# Reading an antibody interface with the MsrB domain

The target is the MsrB domain of peptide methionine sulfoxide reductase MsrA/MsrB from Vibrio cholerae serotype O1, an enzyme that repairs oxidized methionine. The site spans several strands and their surrounding loops, mixing aromatic, polar and charged side chains.

Target sequence: DEQIRAKLTSLQYKVTQRDGTERPFDNEYWDNKEEGIYVDIVSGEPLFSSTDKYDSKTGWPSFTQPLNSSYIVTKDDNSLFYTRTEVRSRFADSHLGHVFNDGPAPTGLRYCMNSAAMRFIPK

The binder is an antibody Fv that starts without a reliably modelled position on the target.

Starting sequences: VH: QVQLVQSGAEVKKPGASVKVSCKAFGYTFTGHGIHWVRQAPGQGLEWVGWIYPFDGETNYAQKFQGRVTMTRDTSISTAYMELSRLRSDDTAVYYCARFNYYGIMMDIWGQGTMVTVSS VL: DIQMTQSPSSVSASVGDRVTIACRASESVDDYLNWYQQRPGKAPQLLIYAADALQSGVPSRFSGSGSGTDFTLTINSLQPEDFATYYCQQLKSIPLTFGGGTKLEIK

Predicted structure:
Amino acid sequence: DEQIRAKLTSLQYKVTQRDGTERPFDNEYWDNKEEGIYVDIVSGEPLFSSTDKYDSKTGWPSFTQPLNSSYIVTKDDNSLFYTRTEVRSRFADSHLGHVFNDGPAPTGLRYCMNSAAMRFIPK
Amino acid sequence: QVQLVQSGAEVKKPGASVKVSCKAFGYTFTGHGIHWVRQAPGQGLEWVGWIYPFDGETNYAQKFQGRVTMTRDTSISTAYMELSRLRSDDTAVYYCARFNYYGIMMDIWGQGTMVTVSS
Amino acid sequence: DIQMTQSPSSVSASVGDRVTIACRASESVDDYLNWYQQRPGKAPQLLIYAADALQSGVPSRFSGSGSGTDFTLTINSLQPEDFATYYCQQLKSIPLTFGGGTKLEIK
């Protein structure tokens, strides 16, 4: 924990370790269209591919599915007046964001992620 | 552009029901919540309840439980609020507002529907 | 239910003044707090979300601050079009309660 704190910016720490949420349209990757993969900012575990990224018009980077579901864990998030489905990385246990059922076919899913929880690795 | 357009003003007698519509334009209707807020003349804002248009899930403020029903028709991107057993203190402007799950904010509001309940 | 207390209930100020409006929650709402502007005869309009984030299209003279139970809306360099009533709203738990409002009168 102390080593994580020392390696992350305040925003990265707030998001991944304190379950924070970034502002829409004011985060690093919301409009990133480059080819590559997104990895966990703490562990480097692979989370999402640019090929699954789409413009949800929400102001956060959005994906239709994870690169490999074995690196993704979901759980109920009852922190607000309604239940959301929180998405965390399996090994780093970083808060990444939430997944919703309003995504495009064929998955129907929208993984709405915080840029500060991820690092983009260009192809 | 993104907007919510509500049905017109209603005049009702005590004991009647009213159904207010809220039609969404310019965004994916099922991707955001619809909240209903009322404002009695000269008074502040009071939250009535909400509906998630994707699956129709609802929650109502306790004081309206049993008298309010919120529904939607996704084929025409329209939400509805029906309030029954009206009484004079239900006289208010009723607003629908889009709830943005991503920013946790009510970012787009309808123009309001005046409901007058008088004997 | 979470009670939201706004103060003052009204304020009179001149163009160019700095105006501060307070909002207190009866228990922590974290940063799930919005500020709205309502002009006479119009629907409310979102100014600030997440306590301090400025909504798109809102002039930079508006700002929000606070977290937990104590929140502030500040208008720097008041303009004639800022004549309105301002409301805070907590979005932490249902019912999503509003403050009682602050009416801003421009001299």
């Amino acid at each position: 924990d102390e080593q994580i704190r020392a390696k992350l910016t305040s925003l990265q720490y707030k998001v991944t370790q304190r379950d924070g949420t970034e502002r829409p349209f004011d985060n690093e990757y919301w409009d990133n269209k480059e080819e590559g993969i997104y990895v966990d900012i703490v562990s480097g575990e692979p989370l999402f591919s640019s090929t699954d990224k789409y413009d949800s018009k929400t102001g956060w980077p959005s994906f239709t599915q994870p690169l490999n579901s074995s690196y993704i864990v979901t759980k109920d998030d009852n922190s607000l007046f309604y239940t959301r489905t929180e998405v965390r990385s399996r090994f780093a246990d970083s808060h990444l964001g939430h997944v919703f059922n309003d995504g495009p076919a064929p998955t129907g899913l929208r993984y709405c992620m915080n840029s500060a929880a991820m690092r983009f690795i260009p192809k | 552009q993104v907007q919510l357009v509500q049905s017109g003003a209603e005049v009702k007698k005590p004991g009647a029901s009213v159904k207010v519509s809220c039609k969404a334009f310019g965004y994916t209707f099922t991707g955001h919540g619809i909240h209903w807020v009322r404002q009695a003349p000269g008074q502040g804002l009071e939250w009535v309840g909400w509906i998630y248009p994707f699956d129709g899930e609802t929650n109502y403020a306790q004081k309206f439980q049993g008298r309010v029903t919120m529904t939607r028709d996704t084929s025409i991107s329209t939400a509805y609020m029906e309030l029954s057993r009206l009484r004079s203190d239900d006289t208010a402007v009723y607003y629908c507002a889009r709830f943005n799950y991503y920013g946790i904010m009510m970012d787009i509001w309808g123009q309001g529907t005046m409901v007058t309940v008088s004997s | 239910d979470i009670q939201m207390t706004q103060s003052p209930s009204s304020v009179s100020a001149s163009v160019g003044d700095r105006v501060t409006i307070a909002c207190r929650a009866s228990e922590s709402v974290d940063d799930y707090l919005n500020w709205y502007q309502q002009r006479p005869g119009k629907a409310p309009q979102l100014l600030i979300y997440a306590a301090d984030a400025l909504q798109s299209g809102v002039p930079s003279r508006f700002s929000g601050s606070g977290s937990g139970t104590d929140f502030t809306l500040t208008i720097n360099s008041l303009q004639p079009e800022d004549f309105a009533t301002y409301y805070c709203q907590q979005l932490k738990s249902i019912p999503l309660t509003f403050g009682g409002g602050t009416k801003l009168e421009i001299k």

All structures and binding outcomes here are computed predictions, not measurements. Binder residues are marked heavy or light, and numbering runs sequentially along each chain.

## 1. Heavy Tyr102Leu

Problem: What happens when leucine replaces this aromatic residue in CDR-H3?

Solution: Predicted affinity is about the same, so the starting design remains the current lead. Heavy Leu102 lies against target Pro24, Thr58 and Trp60, but these contacts bring no clear advantage.

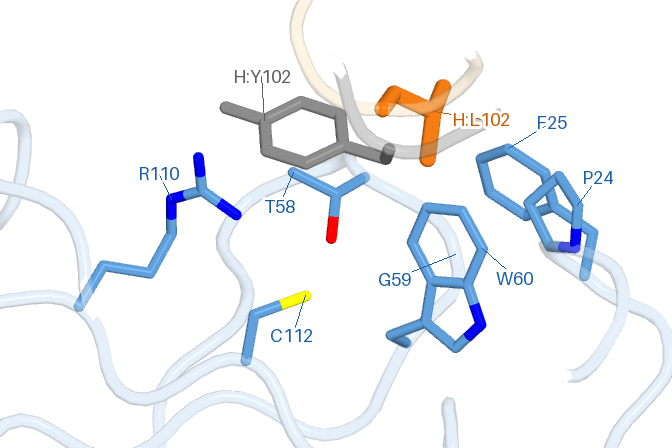
Heavy Tyr102Leu is shown with the old side chain gray, the new one orange, and target residues including Pro24, Thr58 and Trp60 blue. In every panel, a dashed line is a polar contact in that particular model; the discussion ignores those that don't recur across predictions.

## 2. Heavy Tyr101Trp

Problem: What does a larger ring do at the neighboring CDR-H3 position?

Solution: The mutation is computed to be neutral and is not kept. Heavy Trp101 meets target Tyr82, Arg84 and Phe100, plausible partners for an aromatic ring, so the contacts leave the result unexplained.

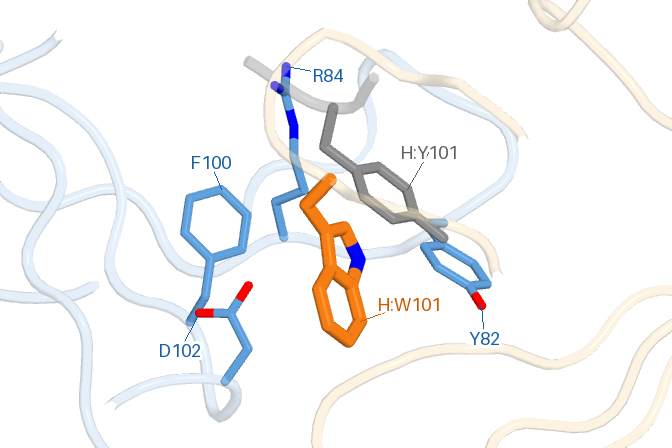
Heavy Tyr101Trp is shown with target Tyr82, Arg84 and Phe100.

## 3. Heavy Tyr102Met

Problem: How does methionine compare with tyrosine in CDR-H3?

Solution: This variant is predicted to bind far more tightly and becomes the current lead. Heavy Met102 nestles against target Thr21, Trp60, Cys112 and Met113, and its backbone hydrogen-bonds to target Arg84. A flexible, unbranched chain probably fits here in a way that tyrosine and leucine cannot.

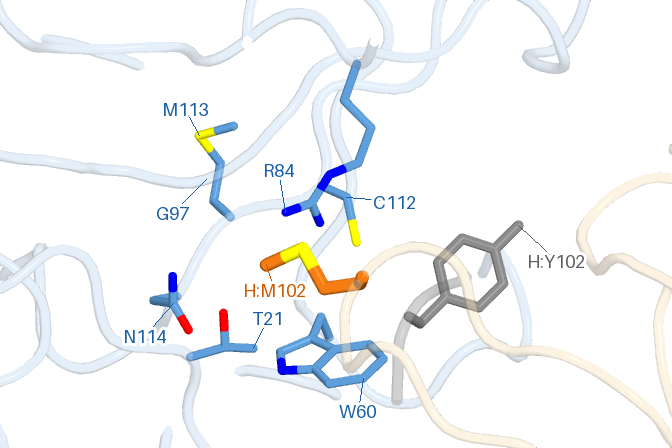
Heavy Tyr102Met is shown with target Thr21, Trp60, Arg84, Cys112 and Met113.

## 4. Heavy Asn100Gly

Problem: What follows from removing this CDR-H3 side chain?

Solution: Predicted affinity decreases sharply, and the current lead stands. Heavy Asn100 rests on target Trp60, whereas glycine makes no lasting contact. The binder shifts, with heavy Thr28 and His32 replacing heavy Tyr52 and Phe54 at target Asp102. Glycine may also loosen the loop.

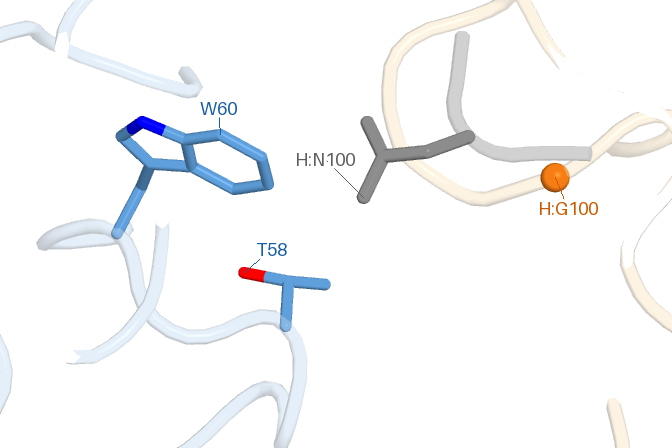
Heavy Asn100Gly appears beside target Thr58 and Trp60.

## 5. Heavy Met102Pro

Problem: How does CDR-H3 respond to a rigid proline?

Solution: The mutation is computed to be strongly unfavorable, so methionine stays. Proline still touches target Trp60 and Cys112 but loses target Thr21 and Met113. The backbone hydrogen bonds from heavy positions 101 and 102 to target Arg84 also disappear. Its short ring likely limits reach and reshapes the backbone.

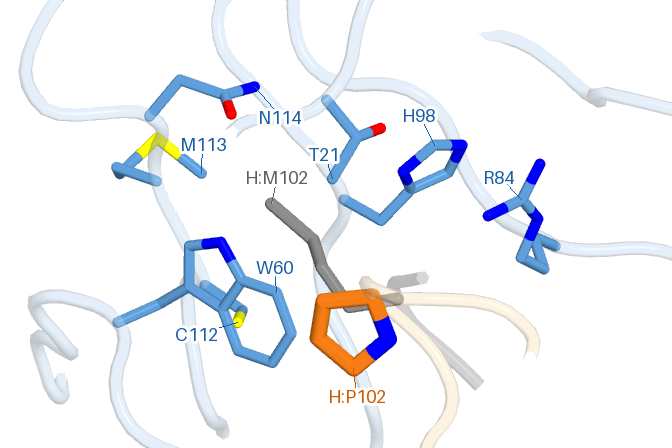
Heavy Met102Pro is shown with target Thr21, Trp60, Arg84, Cys112 and Met113.

## 6. Heavy His32Tyr and light Ile94Leu

Problem: What comes of pairing a larger CDR-H1 ring with different branching in CDR-L3?

Solution: Predicted affinity hardly moves, and neither mutation is kept here. Heavy Tyr32 only grazes target Thr58, which histidine packs against, while either residue at light position 94 contacts target Phe81. Gains and losses elsewhere may cancel.

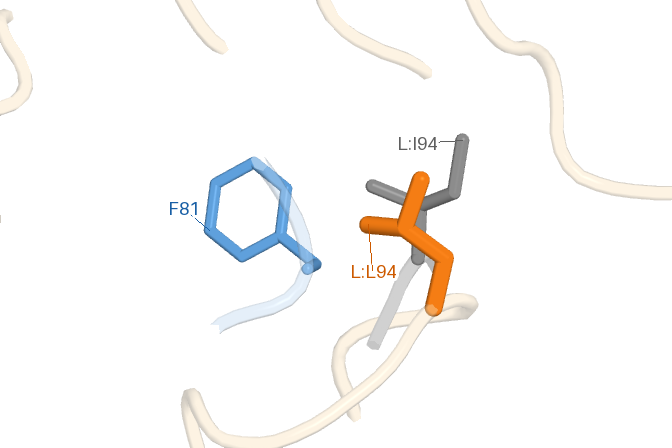
Light Ile94Leu appears beside target Phe81.

## 7. Heavy Phe54Tyr

Problem: What is an added hydroxyl worth in CDR-H2?

Solution: The variant is expected to bind about as well as the current lead, which stays. Both rings lie against target Asn101 and Asp102, and tyrosine adds a hydrogen bond to the former's backbone. Losses elsewhere, including a salt bridge from light Asp52 to target Lys14, may offset it.

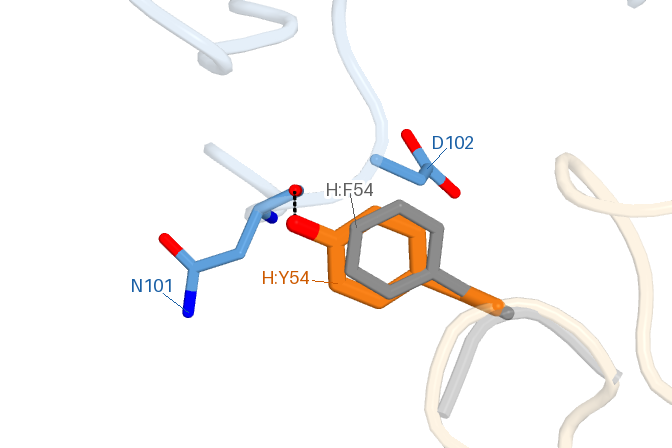
Heavy Phe54Tyr is shown with target Asn101 and Asp102.

## 8. Heavy Gly31Tyr and light Ile94Leu

Problem: What happens when a CDR-H1 glycine becomes tyrosine alongside the CDR-L3 leucine?

Solution: Predicted affinity increases greatly, and both mutations enter the current lead. Heavy Gly31 only brushes target Asp102 and Arg110. Tyrosine packs against both, plus target Tyr54, Ser56 and Thr58. It also hydrogen-bonds to target Tyr54 and, through its backbone, to target Arg110.

Light Leu94 simply maintains contact with target Phe81. This suggests that the tyrosine matters more, its ring and hydroxyl suiting a polar patch, although neither mutation is tested alone.

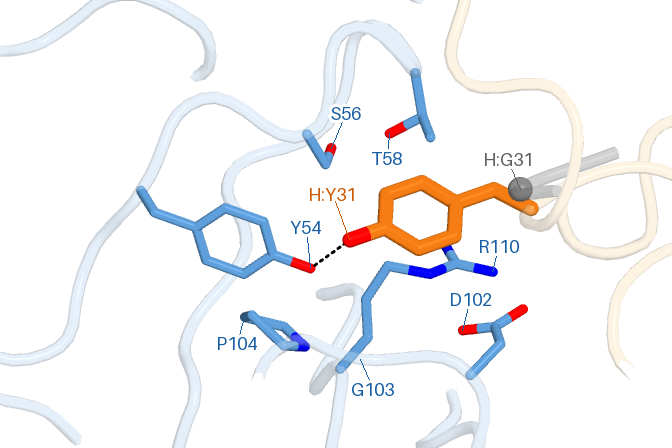
Heavy Gly31Tyr is shown with target Tyr54, Ser56, Thr58, Asp102 and Arg110.

## 9. Light Leu54Lys

Problem: Does a positive charge in CDR-L2 matter?

Solution: It is computed to be neutral, and leucine stays. Both residues hydrogen-bond to target Arg23 through the binder's backbone, which probably makes the side chain less important.

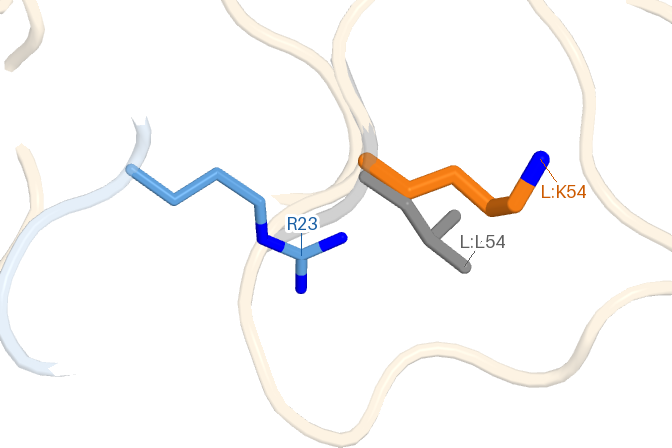
Light Leu54Lys appears beside target Arg23.

## 10. Heavy Phe54His and heavy Phe99Leu

Problem: What results from replacing one phenylalanine in CDR-H2 and another in CDR-H3?

Solution: The variant is predicted to bind more weakly and is set aside. Heavy His54 keeps target Asp102 but loses target Asn101, while heavy Leu99 keeps target Phe81 but loses target Leu80. New hydrogen bonds to target Tyr82 apparently do not make up for reduced packing. Either mutation could be responsible.

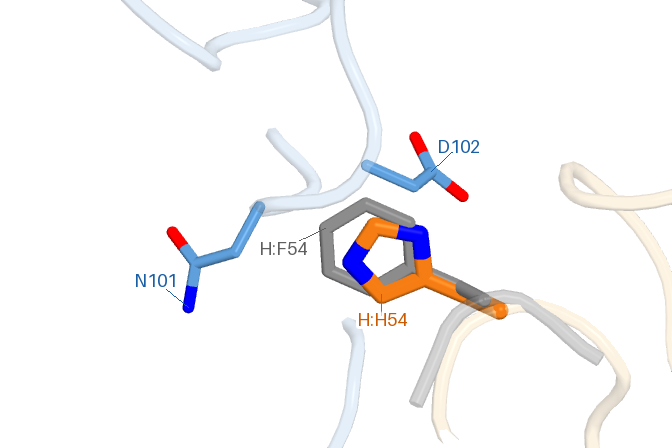
Heavy Phe54His is shown with target Asn101 and Asp102.

## 11. Heavy Tyr31Leu and light Leu94Val

Problem: How do smaller aliphatic residues fare in CDR-H1 and CDR-L3?

Solution: Predicted affinity decreases, so the current lead stands. Heavy Leu31 still touches target Ser56, Thr58 and Asp102, but gives up packing and hydrogen bonds with target Tyr54 and Arg110. Light Val94 retains target Phe81. The contacts point toward the heavy mutation, though the pair cannot separate the effects.

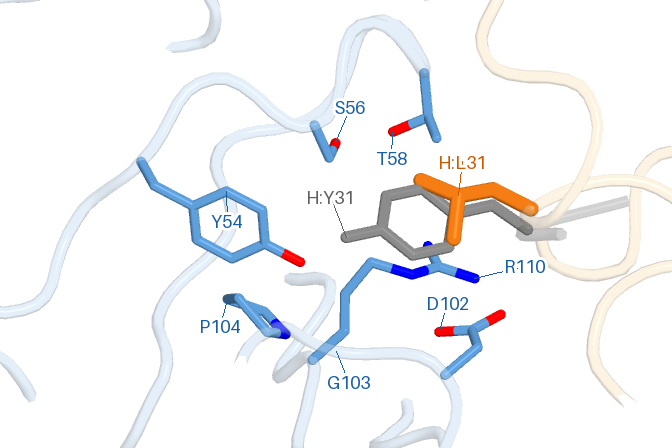
Heavy Tyr31Leu is shown with target Tyr54, Ser56, Thr58, Asp102 and Arg110.

## 12. Heavy Phe54Tyr and light Leu94Pro

Problem: What if the CDR-H2 tyrosine comes with a proline in CDR-L3?

Solution: This variant is expected to be a weaker binder and is dropped. Heavy Tyr54 again bonds to the backbone of target Asn101, and light Pro94 still meets target Phe81. However, packing is lost between light Tyr32 and target Ser79, and between heavy Phe99 and target Leu80. Since the tyrosine alone is neutral in variant 7, proline may be disturbing the fit around this target loop.

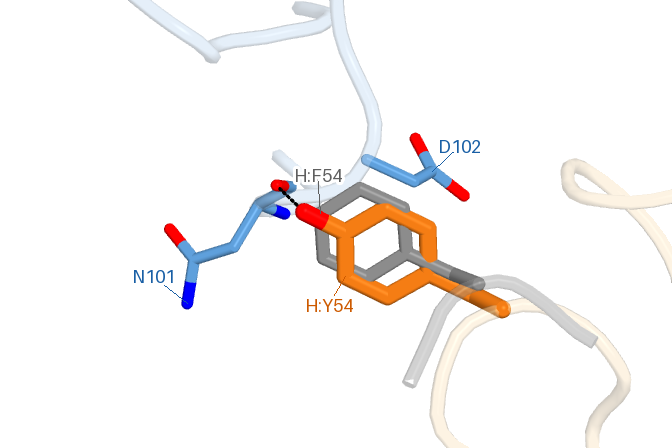
Heavy Phe54Tyr appears beside target Asn101 and Asp102.

## 13. Heavy Trp50Met and heavy Phe99Leu

Problem: What is the effect of removing aromatic rings from CDR-H2 and CDR-H3?

Solution: Predicted affinity is essentially unchanged, and the current lead remains. Heavy Trp50 contacts target Phe81 and Tyr82, whereas methionine only skims the former. Heavy Leu99 keeps target Phe81 but loses target Leu80. New contacts, including heavy Tyr101 against target Phe81, may compensate.

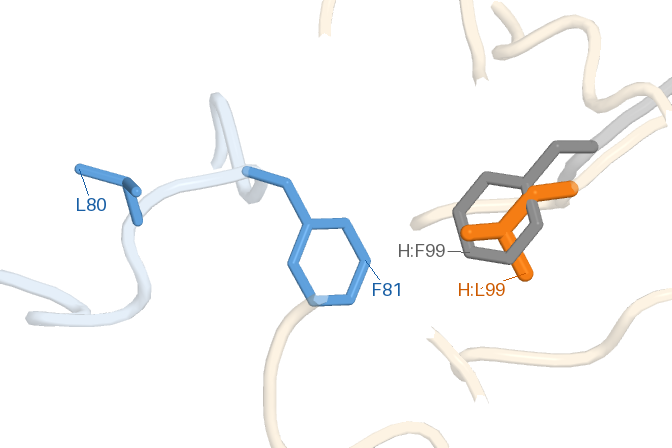
Heavy Phe99Leu is shown with target Leu80 and Phe81.

## 14. Heavy Tyr31His and heavy Phe54Tyr

Problem: How does histidine in CDR-H1 combine with tyrosine in CDR-H2?

Solution: The pair is computed to be unfavorable and is not kept. Heavy His31 preserves most of tyrosine's contacts, including the hydrogen bond to target Tyr54, but no longer packs against that residue. Heavy His31 and Tyr54 add hydrogen bonds to the backbones of target Asp102 and Asn101, respectively, while heavy Phe99 loses target Leu80. These mixed changes offer no clear cause.

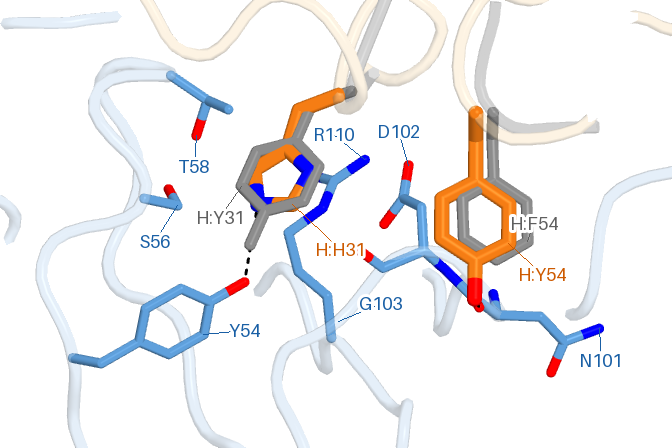
Heavy Tyr31His and heavy Phe54Tyr are shown with target Tyr54, Asn101, Asp102 and Arg110.

## 15. Heavy Tyr101Phe

Problem: What happens when this CDR-H3 ring loses its hydroxyl?

Solution: The variant is predicted to bind slightly more tightly and becomes the current lead. Both rings lie against target Tyr82 and Phe100, with the same backbone hydrogen bond to target Arg84. The contacts do not explain the gain, though a less polar ring may suit these aromatic neighbors.

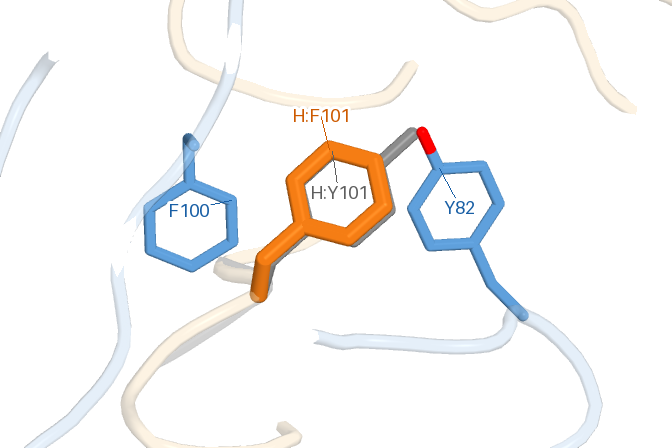
Heavy Tyr101Phe appears with target Tyr82 and Phe100.

## 16. Heavy Tyr31His and heavy Met102Glu

Problem: What do histidine in CDR-H1 and an acidic residue in CDR-H3 do together?

Solution: Predicted affinity stays about level, and neither is adopted. Heavy Glu102 retains target Thr21, Trp60 and Cys112, trading target Met113 for packing and a hydrogen bond with target His98. Heavy His31 loses packing against target Tyr54 but adds hydrogen bonds to target Asp102. Glutamate may mimic methionine's reach while finding a polar partner, though the two mutations could mask each other.

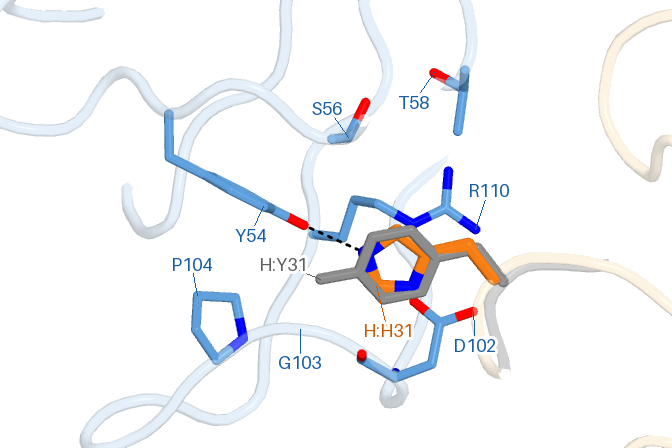
Heavy Tyr31His is shown with target Tyr54, Ser56, Thr58, Asp102 and Arg110.

## 17. Heavy Met102Val and heavy Ile104Leu

Problem: How does altered branching at two CDR-H3 positions play out?

Solution: The variant is expected to be a weaker binder, leaving the current lead in place. Heavy Val102 keeps target Trp60 and Cys112 and gains target Phe100, but loses target Thr21 and Met113. Heavy Leu104 touches target Leu80 and Arg84, as isoleucine does. Valine's shorter reach is a plausible cause, but it is not tested alone.

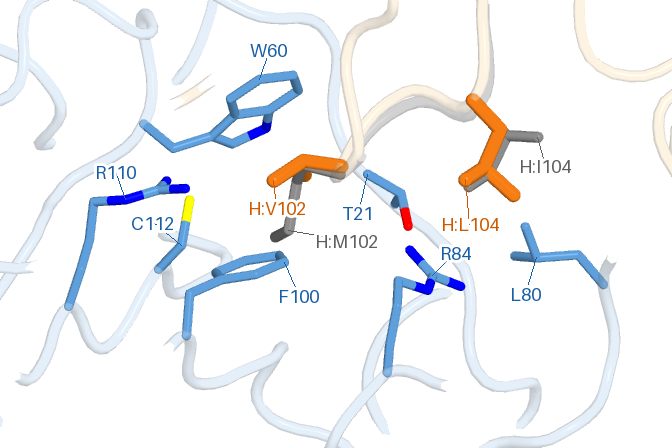
Heavy Met102Val and heavy Ile104Leu are shown with target Thr21, Trp60, Leu80, Arg84, Phe100 and Cys112.

## What this target wants from a binder

The best design overall is variant 15, carrying heavy Gly31Tyr, Tyr101Phe and Tyr102Met with light Ile94Leu. It is predicted to bind far more tightly than the start, through a confidently modelled interface.

Final sequences: VH: QVQLVQSGAEVKKPGASVKVSCKAFGYTFTYHGIHWVRQAPGQGLEWVGWIYPFDGETNYAQKFQGRVTMTRDTSISTAYMELSRLRSDDTAVYYCARFNFMGIMMDIWGQGTMVTVSS VL: DIQMTQSPSSVSASVGDRVTIACRASESVDDYLNWYQQRPGKAPQLLIYAADALQSGVPSRFSGSGSGTDFTLTINSLQPEDFATYYCQQLKSLPLTFGGGTKLEIK

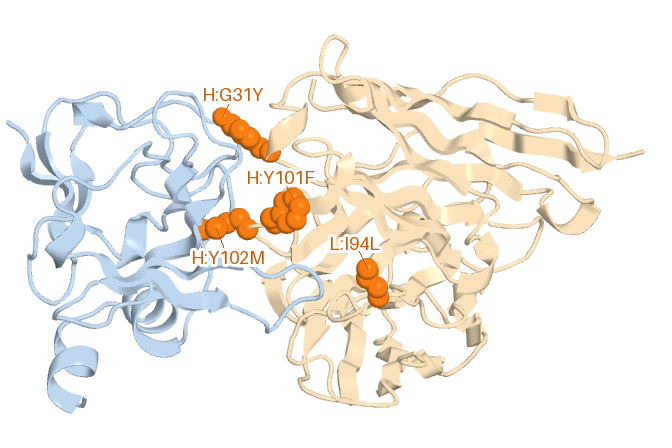
The final complex is shown with the target pale blue, the binder pale orange, and side chains that differ from the start as orange spheres.

The predictions favor a long, flexible side chain at heavy position 102 that reaches target Thr21, Trp60 and Cys112. Methionine has the clearest support, and glutamate is tolerated in one pairing. Beside it, they favor heavy Asn100 against target Trp60 and, slightly, heavy Phe101 against target Tyr82 and Phe100. At heavy position 31, paired mutations point to tyrosine, which combines broad packing with hydrogen bonds to target Tyr54 and Arg110.

Around these positions, heavy Phe54 covers target Asn101 and Asp102, while heavy Trp50 and Phe99 and light Leu94 and Leu96 give target Phe81 a hydrophobic surround that tolerates some change.

The predictions argue most strongly against glycine at heavy position 100 and proline at heavy position 102, where tyrosine and leucine also fall well short of methionine. With less certainty, they disfavor heavy Val102, heavy Leu31 and light Pro94. An extra hydrogen bond is no guarantee of higher predicted affinity, especially when packing is lost elsewhere.